The target is sulfur reduction protein DsrE.

Target sequence: MKLGFVVRTGPYTSQNIDTAYELAKRALAKGHSVEIFLYEDGVLSMNKYINSPDERNIAGRMSELIQSGARITGCGLCAKFRGIKKDMIIENTKLSGMAVLSKLVETSDKVITLSF

Starting minibinder sequence: GSIEEIMLEFLEELEIVARSNNPRRIERLKRKIREGFERIRNIPNITRADIDRFRRFSLTFIRLMRIIGVPENIEAEIRELFREFLEEIERREA

The two are predicted to dock like this:
């Protein structure tokens, strides 16, 4: 099974990325495929400079999912509006746009949208 | 162009609407969709596979509109545009 996640809210102001992490981690452990698209404020979760070494290390969690086989893409325009440049994003992630989101929706067996 | 080019152009226009959900951009989206329909009508030797691919794309496009937060009334208008066009194209194939 392939699970798609669309996260529209940022870390620390919403639990949505934490929920996506826990569900994606569990799905990957069960042998499912996971693709995550970070939209609007959600792109903040791919900023490698958001560092919380003691608790809820978002960048570390995203990197963990990638090492487990998840694909993580962020909205490039959303990143631009938030001052996030390509050299600031987590290794092995990409900035893209509506075409990638469209493909995620088309190819996923289930799409979980996490917004306000 | 190909039907894939038309589908990509629809997605590019939707991205513009997502940046600014104002009435003029929504009208531009509707216009681009109608223009895309005309281009599809003029594809010589369009295949059943092309029509099936576009039908699946239309469903994905409507889901995208919901995901990015396009207002329900606008989604309904565009859903009706796709429904009418697909019904017409299927009549031509039959």
């Amino acid at each position: 099974m392939k699970l798609g996640f669309v996260v529209r809210t940022g870390p620390y102001t919403s639990q949505n990325i934490d929920t996506a992490y826990e569900l994606a981690k569990r799905a990957l452990a069960k042998g499912h495929s996971v693709e995550i698209f970070l939209y609007e404020d959600g792109v903040l979760s791919m900023n490698k400079y958001i560092n919380s070494p003691d608790e809820r290390n978002i960048a570390g969690r995203m990197s963990e999912l990638i090492q487990s086989g998840a694909r993580i893409t962020g909205c490039g325009l959303c990143a631009k509006f938030r001052g996030i440049k390509k050299d600031m994003i987590i290794e092995n992630t990409k900035l893209s746009g509506m075409a990638v989101l469209s493909k995620l929706v088309e190819t996923s067996d289930k799409v979980i949208t996490l917004s306000f | 162009g190909s039907i894939e080019e038309i589908m990509l152009e629809f997605l590019e226009e939707l991205e513009i609407v997502a940046r600014s959900n104002n009435p003029r951009r929504i009208e531009r989206l509707k216009r681009k969709i109608r223009e895309g329909f005309e281009r599809i009508r003029n594809i010589p030797n369009i295949t059943r596979a092309d029509i099936d691919r576009f039908r699946r794309f239309s469903l994905t496009f409507i889901r995208l509109m919901r995901i990015i937060g396009v207002p329900e009334n606008i989604e309904a208008e565009i859903r009706e545009l796709f429904r009418e066009f697909l019904e017409e194209i299927e009549r031509r194939e039959a």

Nothing here is measured: every structure and every effect on binding is a computed prediction.

## Trial 1: L11H/R19I/I68E

Binder L11 rests against target M98 and S102, binder R19 against target L77, and binder I68 against target Y39 and M98. The model suggests that L11H/R19I/I68E leaves affinity far lower than before. No reliable binding position emerges. Placing two polar groups beside the nonpolar M98 is a plausible cause, though the three changes cannot be separated.

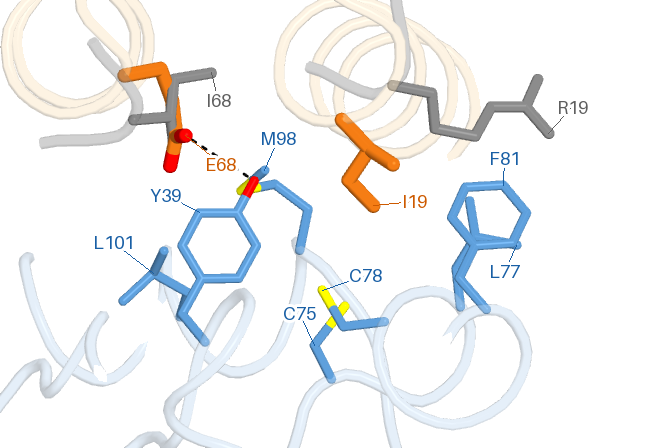
I68E and R19I near target Y39, L77 and M98, with old side chains gray, new ones orange and target residues blue. Throughout, dashed lines are the polar contacts of just the one model drawn; a bond that most other predictions lack is treated as absent in the text.

## Trial 2: L11G/T60I

Binder L11, in helix 1, touches target M98 and S102, while binder T60, in helix 3, touches target S102 and V105. If L11G/T60I is made, binding is likely to be much poorer. The binder cannot be placed with confidence. Glycine has no side chain and tends to loosen helices, so it may cost both contact and stability.

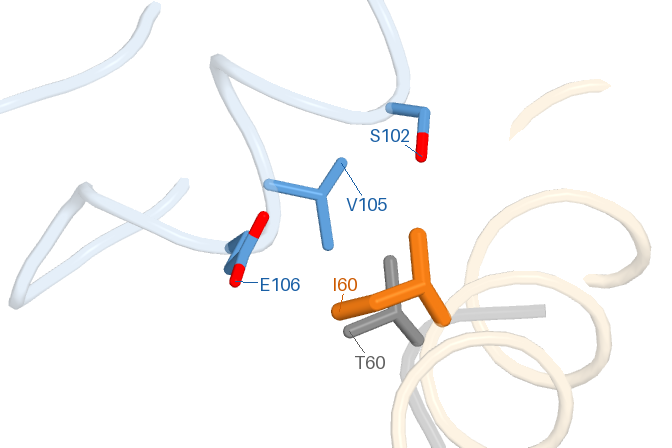
T60I beside target S102, V105 and E106.

## Trial 3: L11I/I67R

Binder L11 now changes along with I67, which lies against target V6 and makes a backbone hydrogen bond to target R8. The prediction flags L11I/I67R for a large drop in affinity. The bound arrangement becomes uncertain. A charged arginine probably suits neither the nonpolar V6 nor the positive R8, and isoleucine's different branching may also matter.

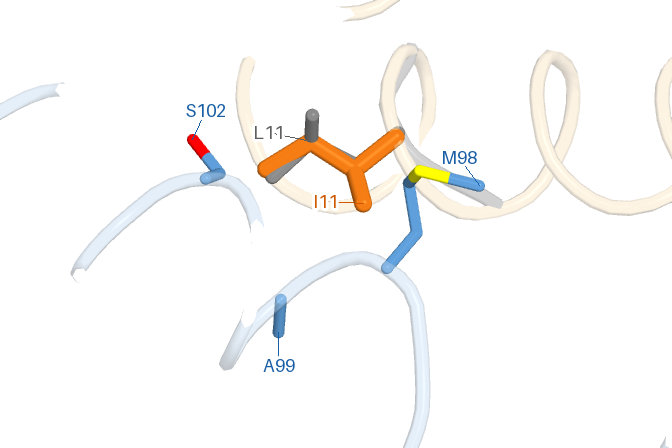
L11I near target M98, A99 and S102, with the variant laid onto the earlier design's pose.

## Trial 4: R19M/T60Y/R63M

Binder R19 meets target L77, binder T60 meets target S102 and V105, and binder R63 also leans on V105. In the R19M/T60Y/R63M variant, predicted recognition of the target is poorer than in the starting design.

Binder M19 reaches target L77, C78 and F81, and binder M63 keeps V105. Binder Y60 holds V105 but trades target S102 for E106. Tyrosine may be too bulky here, but the contacts do not clearly explain the loss.

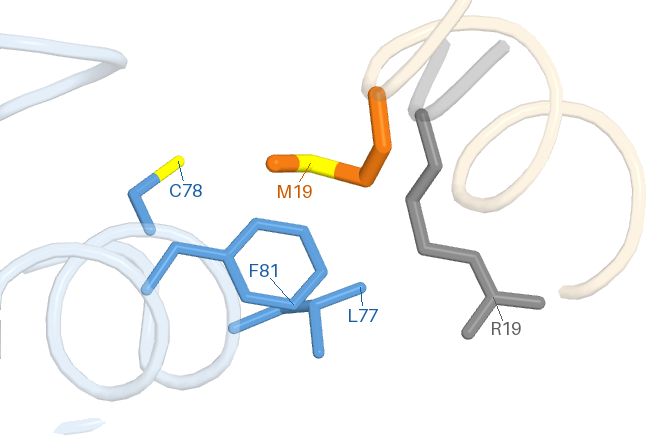
R19M beside target L77, C78 and F81.

## Trial 5: E15Q/R19E/L64F

Binder E15 touches target M98, binder R19 touches target L77, and binder L64 sits among target M98, L101 and S102. Against the starting design, E15Q/R19E/L64F is predicted to bind far more weakly. No convincing complex forms. The phenylalanine ring may crowd a space that fits leucine, and glutamate is probably a poor partner for L77.

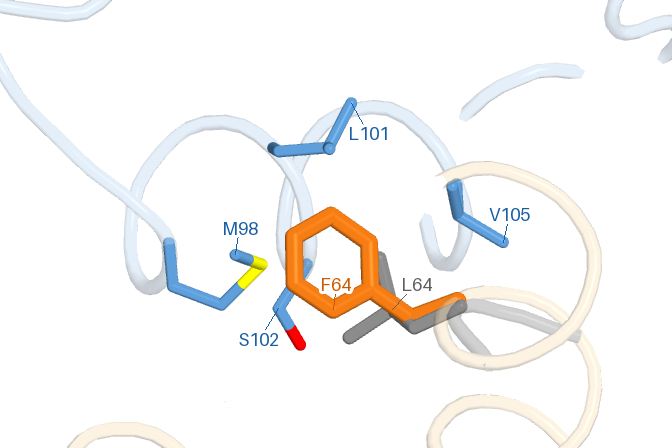
L64F among target M98, L101, S102 and V105, with the variant laid onto the earlier design's pose.

## Trial 6: R63Y/I67S

In helix 3, binder R63 contacts target V105, and binder I67 contacts target V6 and R8. The model suggests that R63Y/I67S lowers affinity sharply. It finds no dependable fit. Serine is probably too small and polar to cover V6, although the tyrosine may share the blame.

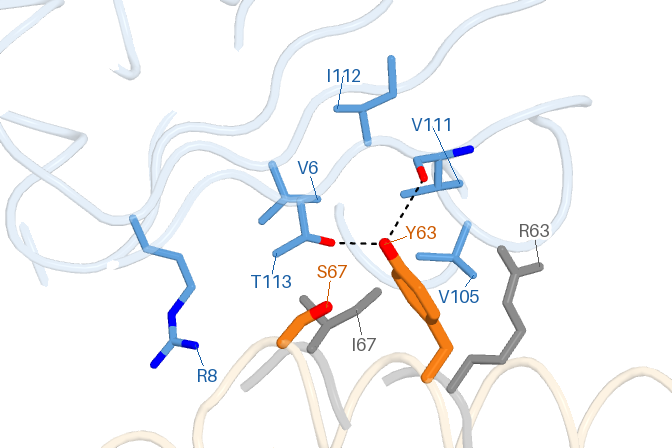
R63Y and I67S near target V6, R8 and V105.

## Trial 7: I68T/G69S

Binder I68 lies against target Y39 and M98, and binder G69, in the following loop, only grazes target R8. If I68T/G69S is made, binding is likely to be better. Both changes are carried forward into the best design so far.

Binder T68 keeps Y39 but lets go of M98, while binder S69 forms a hydrogen bond to R8. That bond is a plausible source of the gain, since serine offers a small polar partner for arginine, but neither change is tested alone.

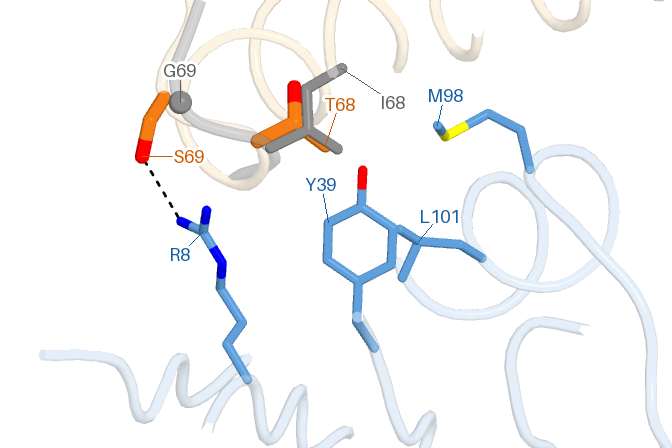
I68T and G69S near target R8, Y39 and M98.

## Trial 8: L8G/E15K/A18L

Along helix 1, binder L8 brushes target A99, binder E15 rests on target M98, and binder A18 brushes target Y39. In the L8G/E15K/A18L variant, modelled recognition is poorer than in the best design so far.

Binder G8 and K15 make no lasting contact, and L18 only skims target Y39 and M98. Binder L11 also loses target A99, and binder R19 loses target F81. Losses spread along the helix suggest that it sits less snugly.

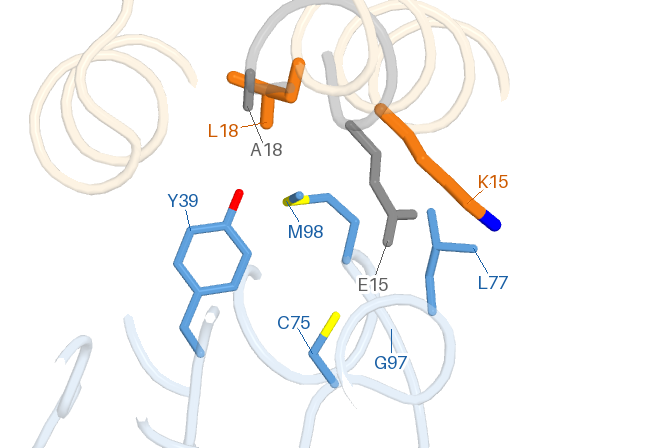
E15K and A18L near target Y39, L77 and M98.

## Trial 9: A18M/F57I

Binder A18 and F57 make only glancing contact, with target Y39 and S102 respectively. A18M/F57I is flagged for a steep fall in predicted affinity. The binder has no settled position, so the cause is unclear. Methionine may need more room than exists beside Y39, or F57 may support the binder's own fold.

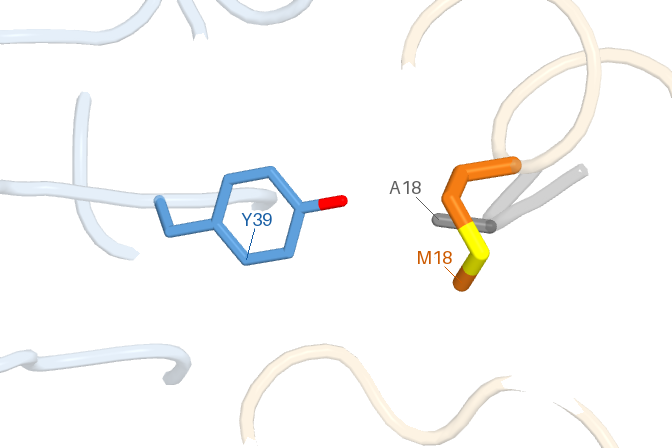
A18M beside target Y39.

## Trial 10: R19M/S20F/N21F

Binder R19 now lies against target L77 and F81, while the binder's loop residues S20 and N21 have no stable partner on the target. In the R19M/S20F/N21F variant, predicted recognition improves over the best design so far. All three changes are carried forward.

Binder M19 keeps L77 and F81, F20 joins it on F81, and F21 makes no lasting contact. Elsewhere, binder L14 gains target M98 and binder T60 gains target E106. Methionine and an aromatic ring plausibly cover this nonpolar patch well. R19M also appears in the unfavorable trial 4, so it does not ensure a gain.

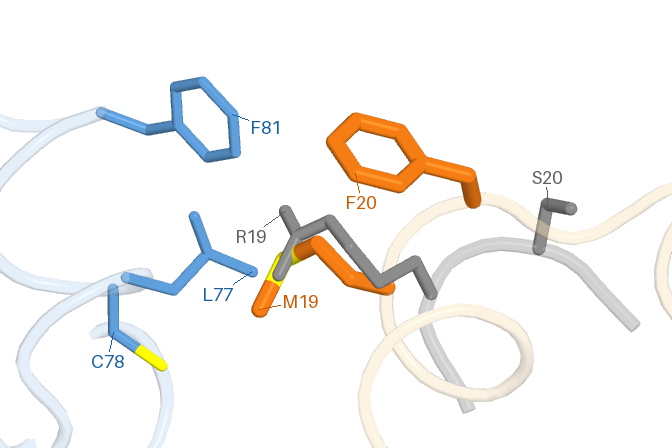
R19M and S20F beside target L77, C78 and F81.

## Trial 11: E15D/R53L

Binder E15 rests on target M98, and binder R53 has no regular target contact. Against the best design so far, E15D/R53L is predicted to bind much more weakly.

Binder D15 still touches M98 and adds a hydrogen bond to its backbone. Binder T68 also reaches M98, but binder M19 loses target F81. The shorter aspartate may pull helix 1 out of place, though R53L could contribute. A new hydrogen bond need not mean a better design.

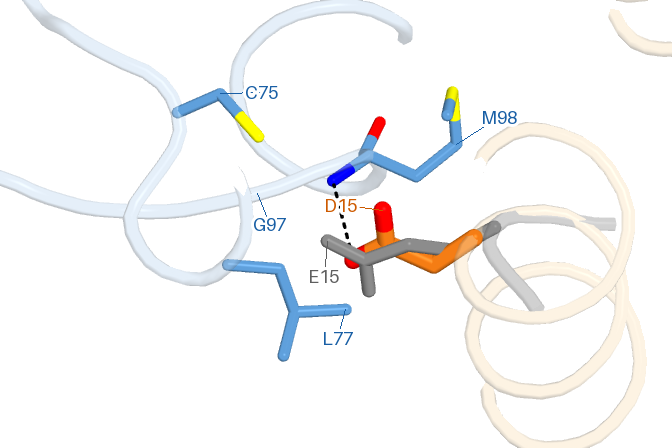
E15D near target L77, G97 and M98.

## Trial 12: G1Q/L59R/I78V

Binder G1 at the chain's start, L59 in helix 3 and I78 in helix 4 all lack lasting contact with the target. The model suggests that G1Q/L59R/I78V leaves affinity about where it was. The new residues also stay out of the interface, which probably explains the result. The changes are not kept.

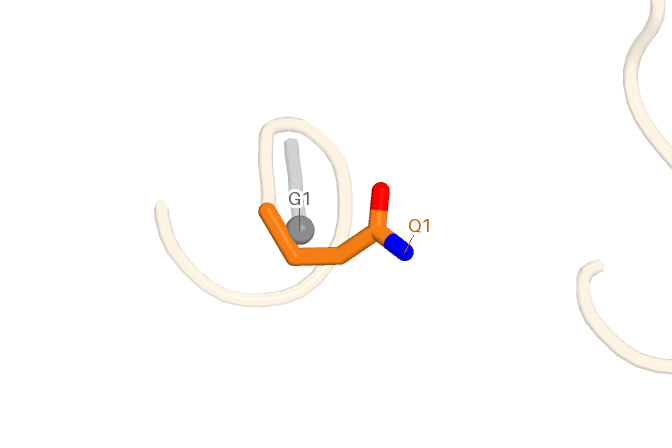
G1Q, with no target residue close enough to be drawn.

## Trial 13: L59R/V70I

Neither binder L59 nor the binder's loop residue V70 holds on to the target. If L59R/V70I is made, binding is likely to be comparable, and the best design so far stands. Neither replacement gains a partner. Binder T60 loses target E106, which suggests that this contact matters little.

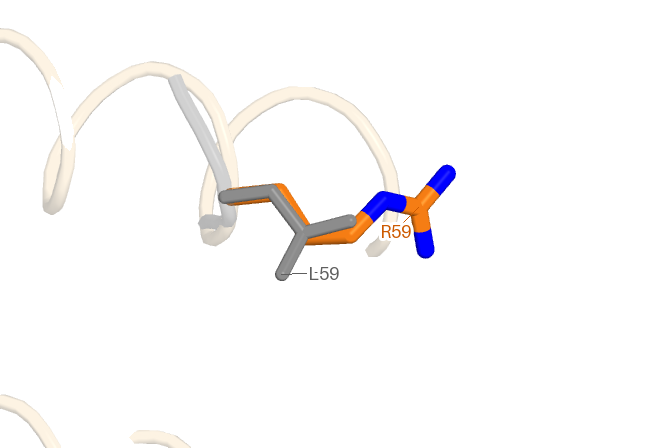
L59R, with no target residue near enough to show.

## Trial 14: L11H/E15F/L64F

Binder L11, E15 and L64 all surround target M98. Both leucines also touch target S102, and L64 reaches target L101. The prediction marks L11H/E15F/L64F as a large loss of affinity. No trustworthy complex remains. Three rigid rings probably cannot fit around M98 as the original side chains do.

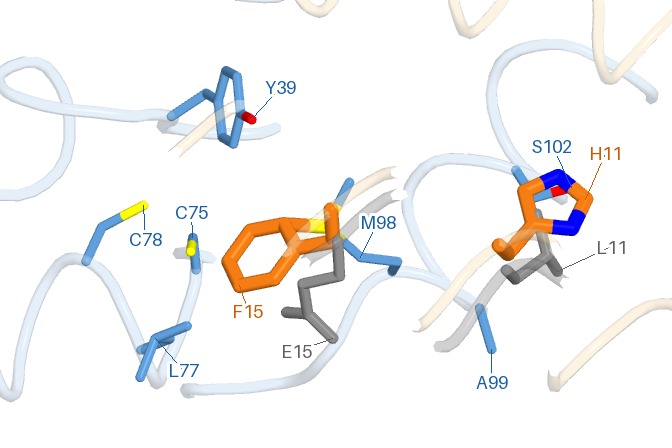
E15F and L11H near target L77, M98 and S102.

## Trial 15: L8Y/E15M/T68M

Binder L8 grazes target A99, binder E15 touches target M98, and binder T68 touches target Y39. In the L8Y/E15M/T68M variant, computed recognition is far poorer than in the best design so far.

Binder Y8 finds no stable partner, M15 meets target L77 and M98, and M68 meets target Y39 and M98. However, binder L11 and L14 both lose M98, and binder T60 loses target E106. The long methionines may displace the leucines, so extra nonpolar bulk is not automatically useful.

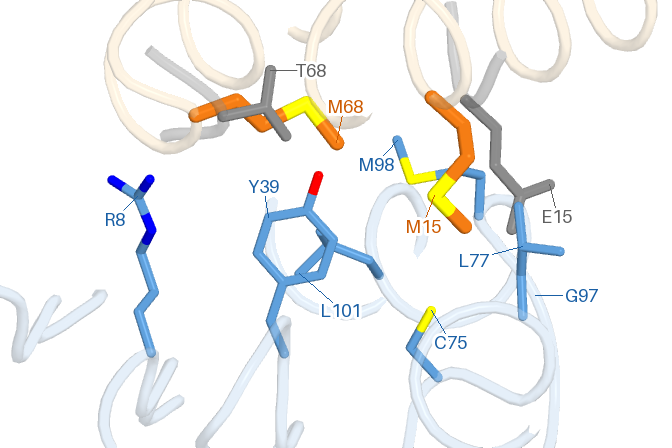
T68M and E15M near target Y39, L77 and M98.

## Trial 16: L11F/F20Y

Binder L11 contacts target M98 and S102, and binder F20 lies on target F81. Compared with the best design so far, L11F/F20Y is expected to bind far more weakly.

Binder Y20 keeps F81, but binder F11 retains only S102, and binder L14 and L64 also lose M98. Because the losses center on M98, the ring at position 11 is the likelier cause, although it is not tested alone.

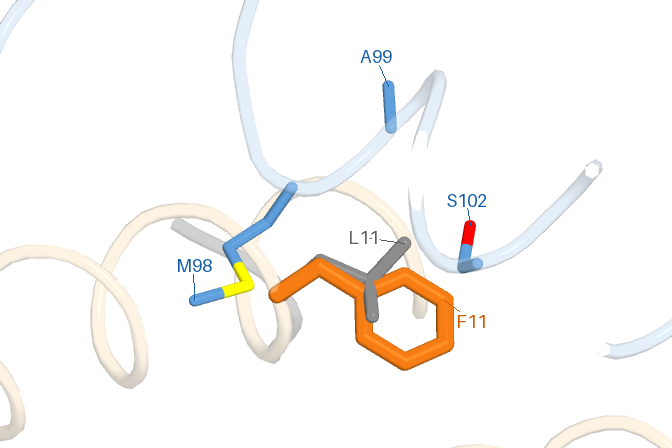
L11F beside target M98, A99 and S102.

## Trial 17: I74V/I78V

Binder I74 and I78 sit in helix 4 without consistent target contacts. The model suggests that I74V/I78V leaves affinity essentially unchanged. The valines do not engage the target either, and trimming one carbon from each side chain seems tolerated. The changes are not carried forward.

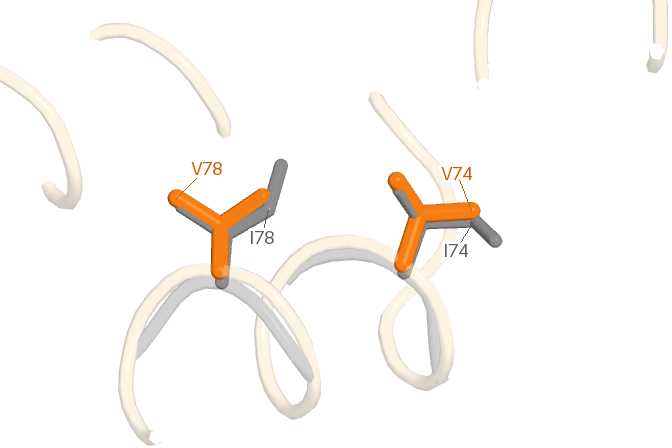
I74V and I78V, with no target residue close enough to be drawn.

## Trial 18: L11F/F20P/F57Y

Binder L11 meets target M98 and S102, binder F20 meets target F81, and binder F57 now has no stable target contact. If L11F/F20P/F57Y is made, binding is likely to be much poorer.

Binder F11 only skims M98, P20 touches target L77 and F81, and Y57 remains unengaged. Binder M19 leaves target L77 and F81 for F37, and binder T60 loses S102. New hydrogen bonds join binder E15 to the backbone of M98 and the backbone of binder A18 to target Y39. The binder appears to shift into a less favorable position.

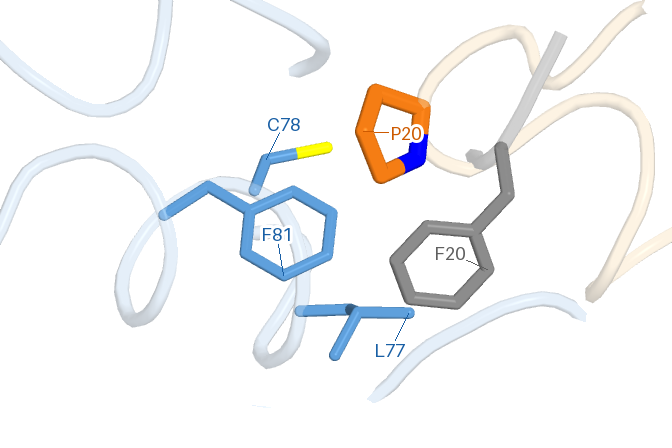
F20P beside target L77, C78 and F81, with the old binder laid onto the new pose.

## Trial 19: I67T/S69F

Binder I67 covers target V6, and both its backbone and binder S69 form hydrogen bonds to target R8. I67T/S69F registers a large fall in predicted affinity. No binding position can be assigned with confidence. Threonine offers V6 less nonpolar surface, and phenylalanine replaces a small hydroxyl with a bulky ring, so either could be responsible.

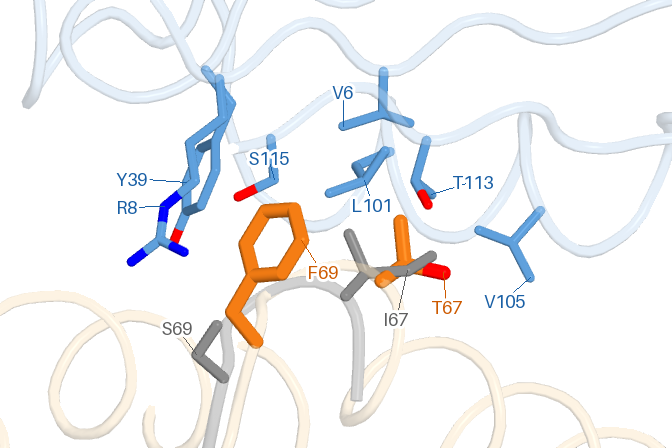
I67T and S69F near target V6, R8 and Y39.

## The final design and what the target wants

The best design overall comes from trial 10 and carries R19M/S20F/N21F/I68T/G69S. It is predicted to bind far better than the starting design, and its interface is modelled with confidence.

Final sequence: GSIEEIMLEFLEELEIVAMFFNPRRIERLKRKIREGFERIRNIPNITRADIDRFRRFSLTFIRLMRITSVPENIEAEIRELFREFLEEIERREA

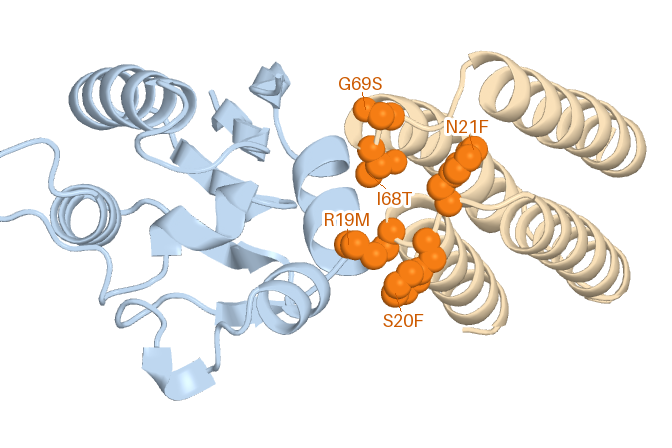
The whole final complex, with the target pale blue, the binder pale orange and side chains that differ from the start as orange spheres.

The predictions favor a close fit around target M98, made by binder L11, L14, E15 and L64, with target L101 and S102 alongside. They favor keeping leucine at 11 and 64 and glutamate at 15, since every variant that alters one of these fares worse. Binder T60 and R63 cover the neighboring target V105.

Toward the end of helix 3, the favored binder has isoleucine at 67 for target V6, threonine at 68 for target Y39, and a small hydrogen-bonding serine at 69 for target R8. At target L77 and F81, it offers nonpolar side chains: methionine at 19 and phenylalanine at 20. Binder positions 1, 59, 70, 74 and 78 appear to tolerate the changes tried.

The predictions argue against rings or extra methionines crowded around target M98, polar or charged residues at binder 67, larger side chains at binder 18, and glycine within helix 1. Every trial combines several changes, so each of these preferences remains an inference.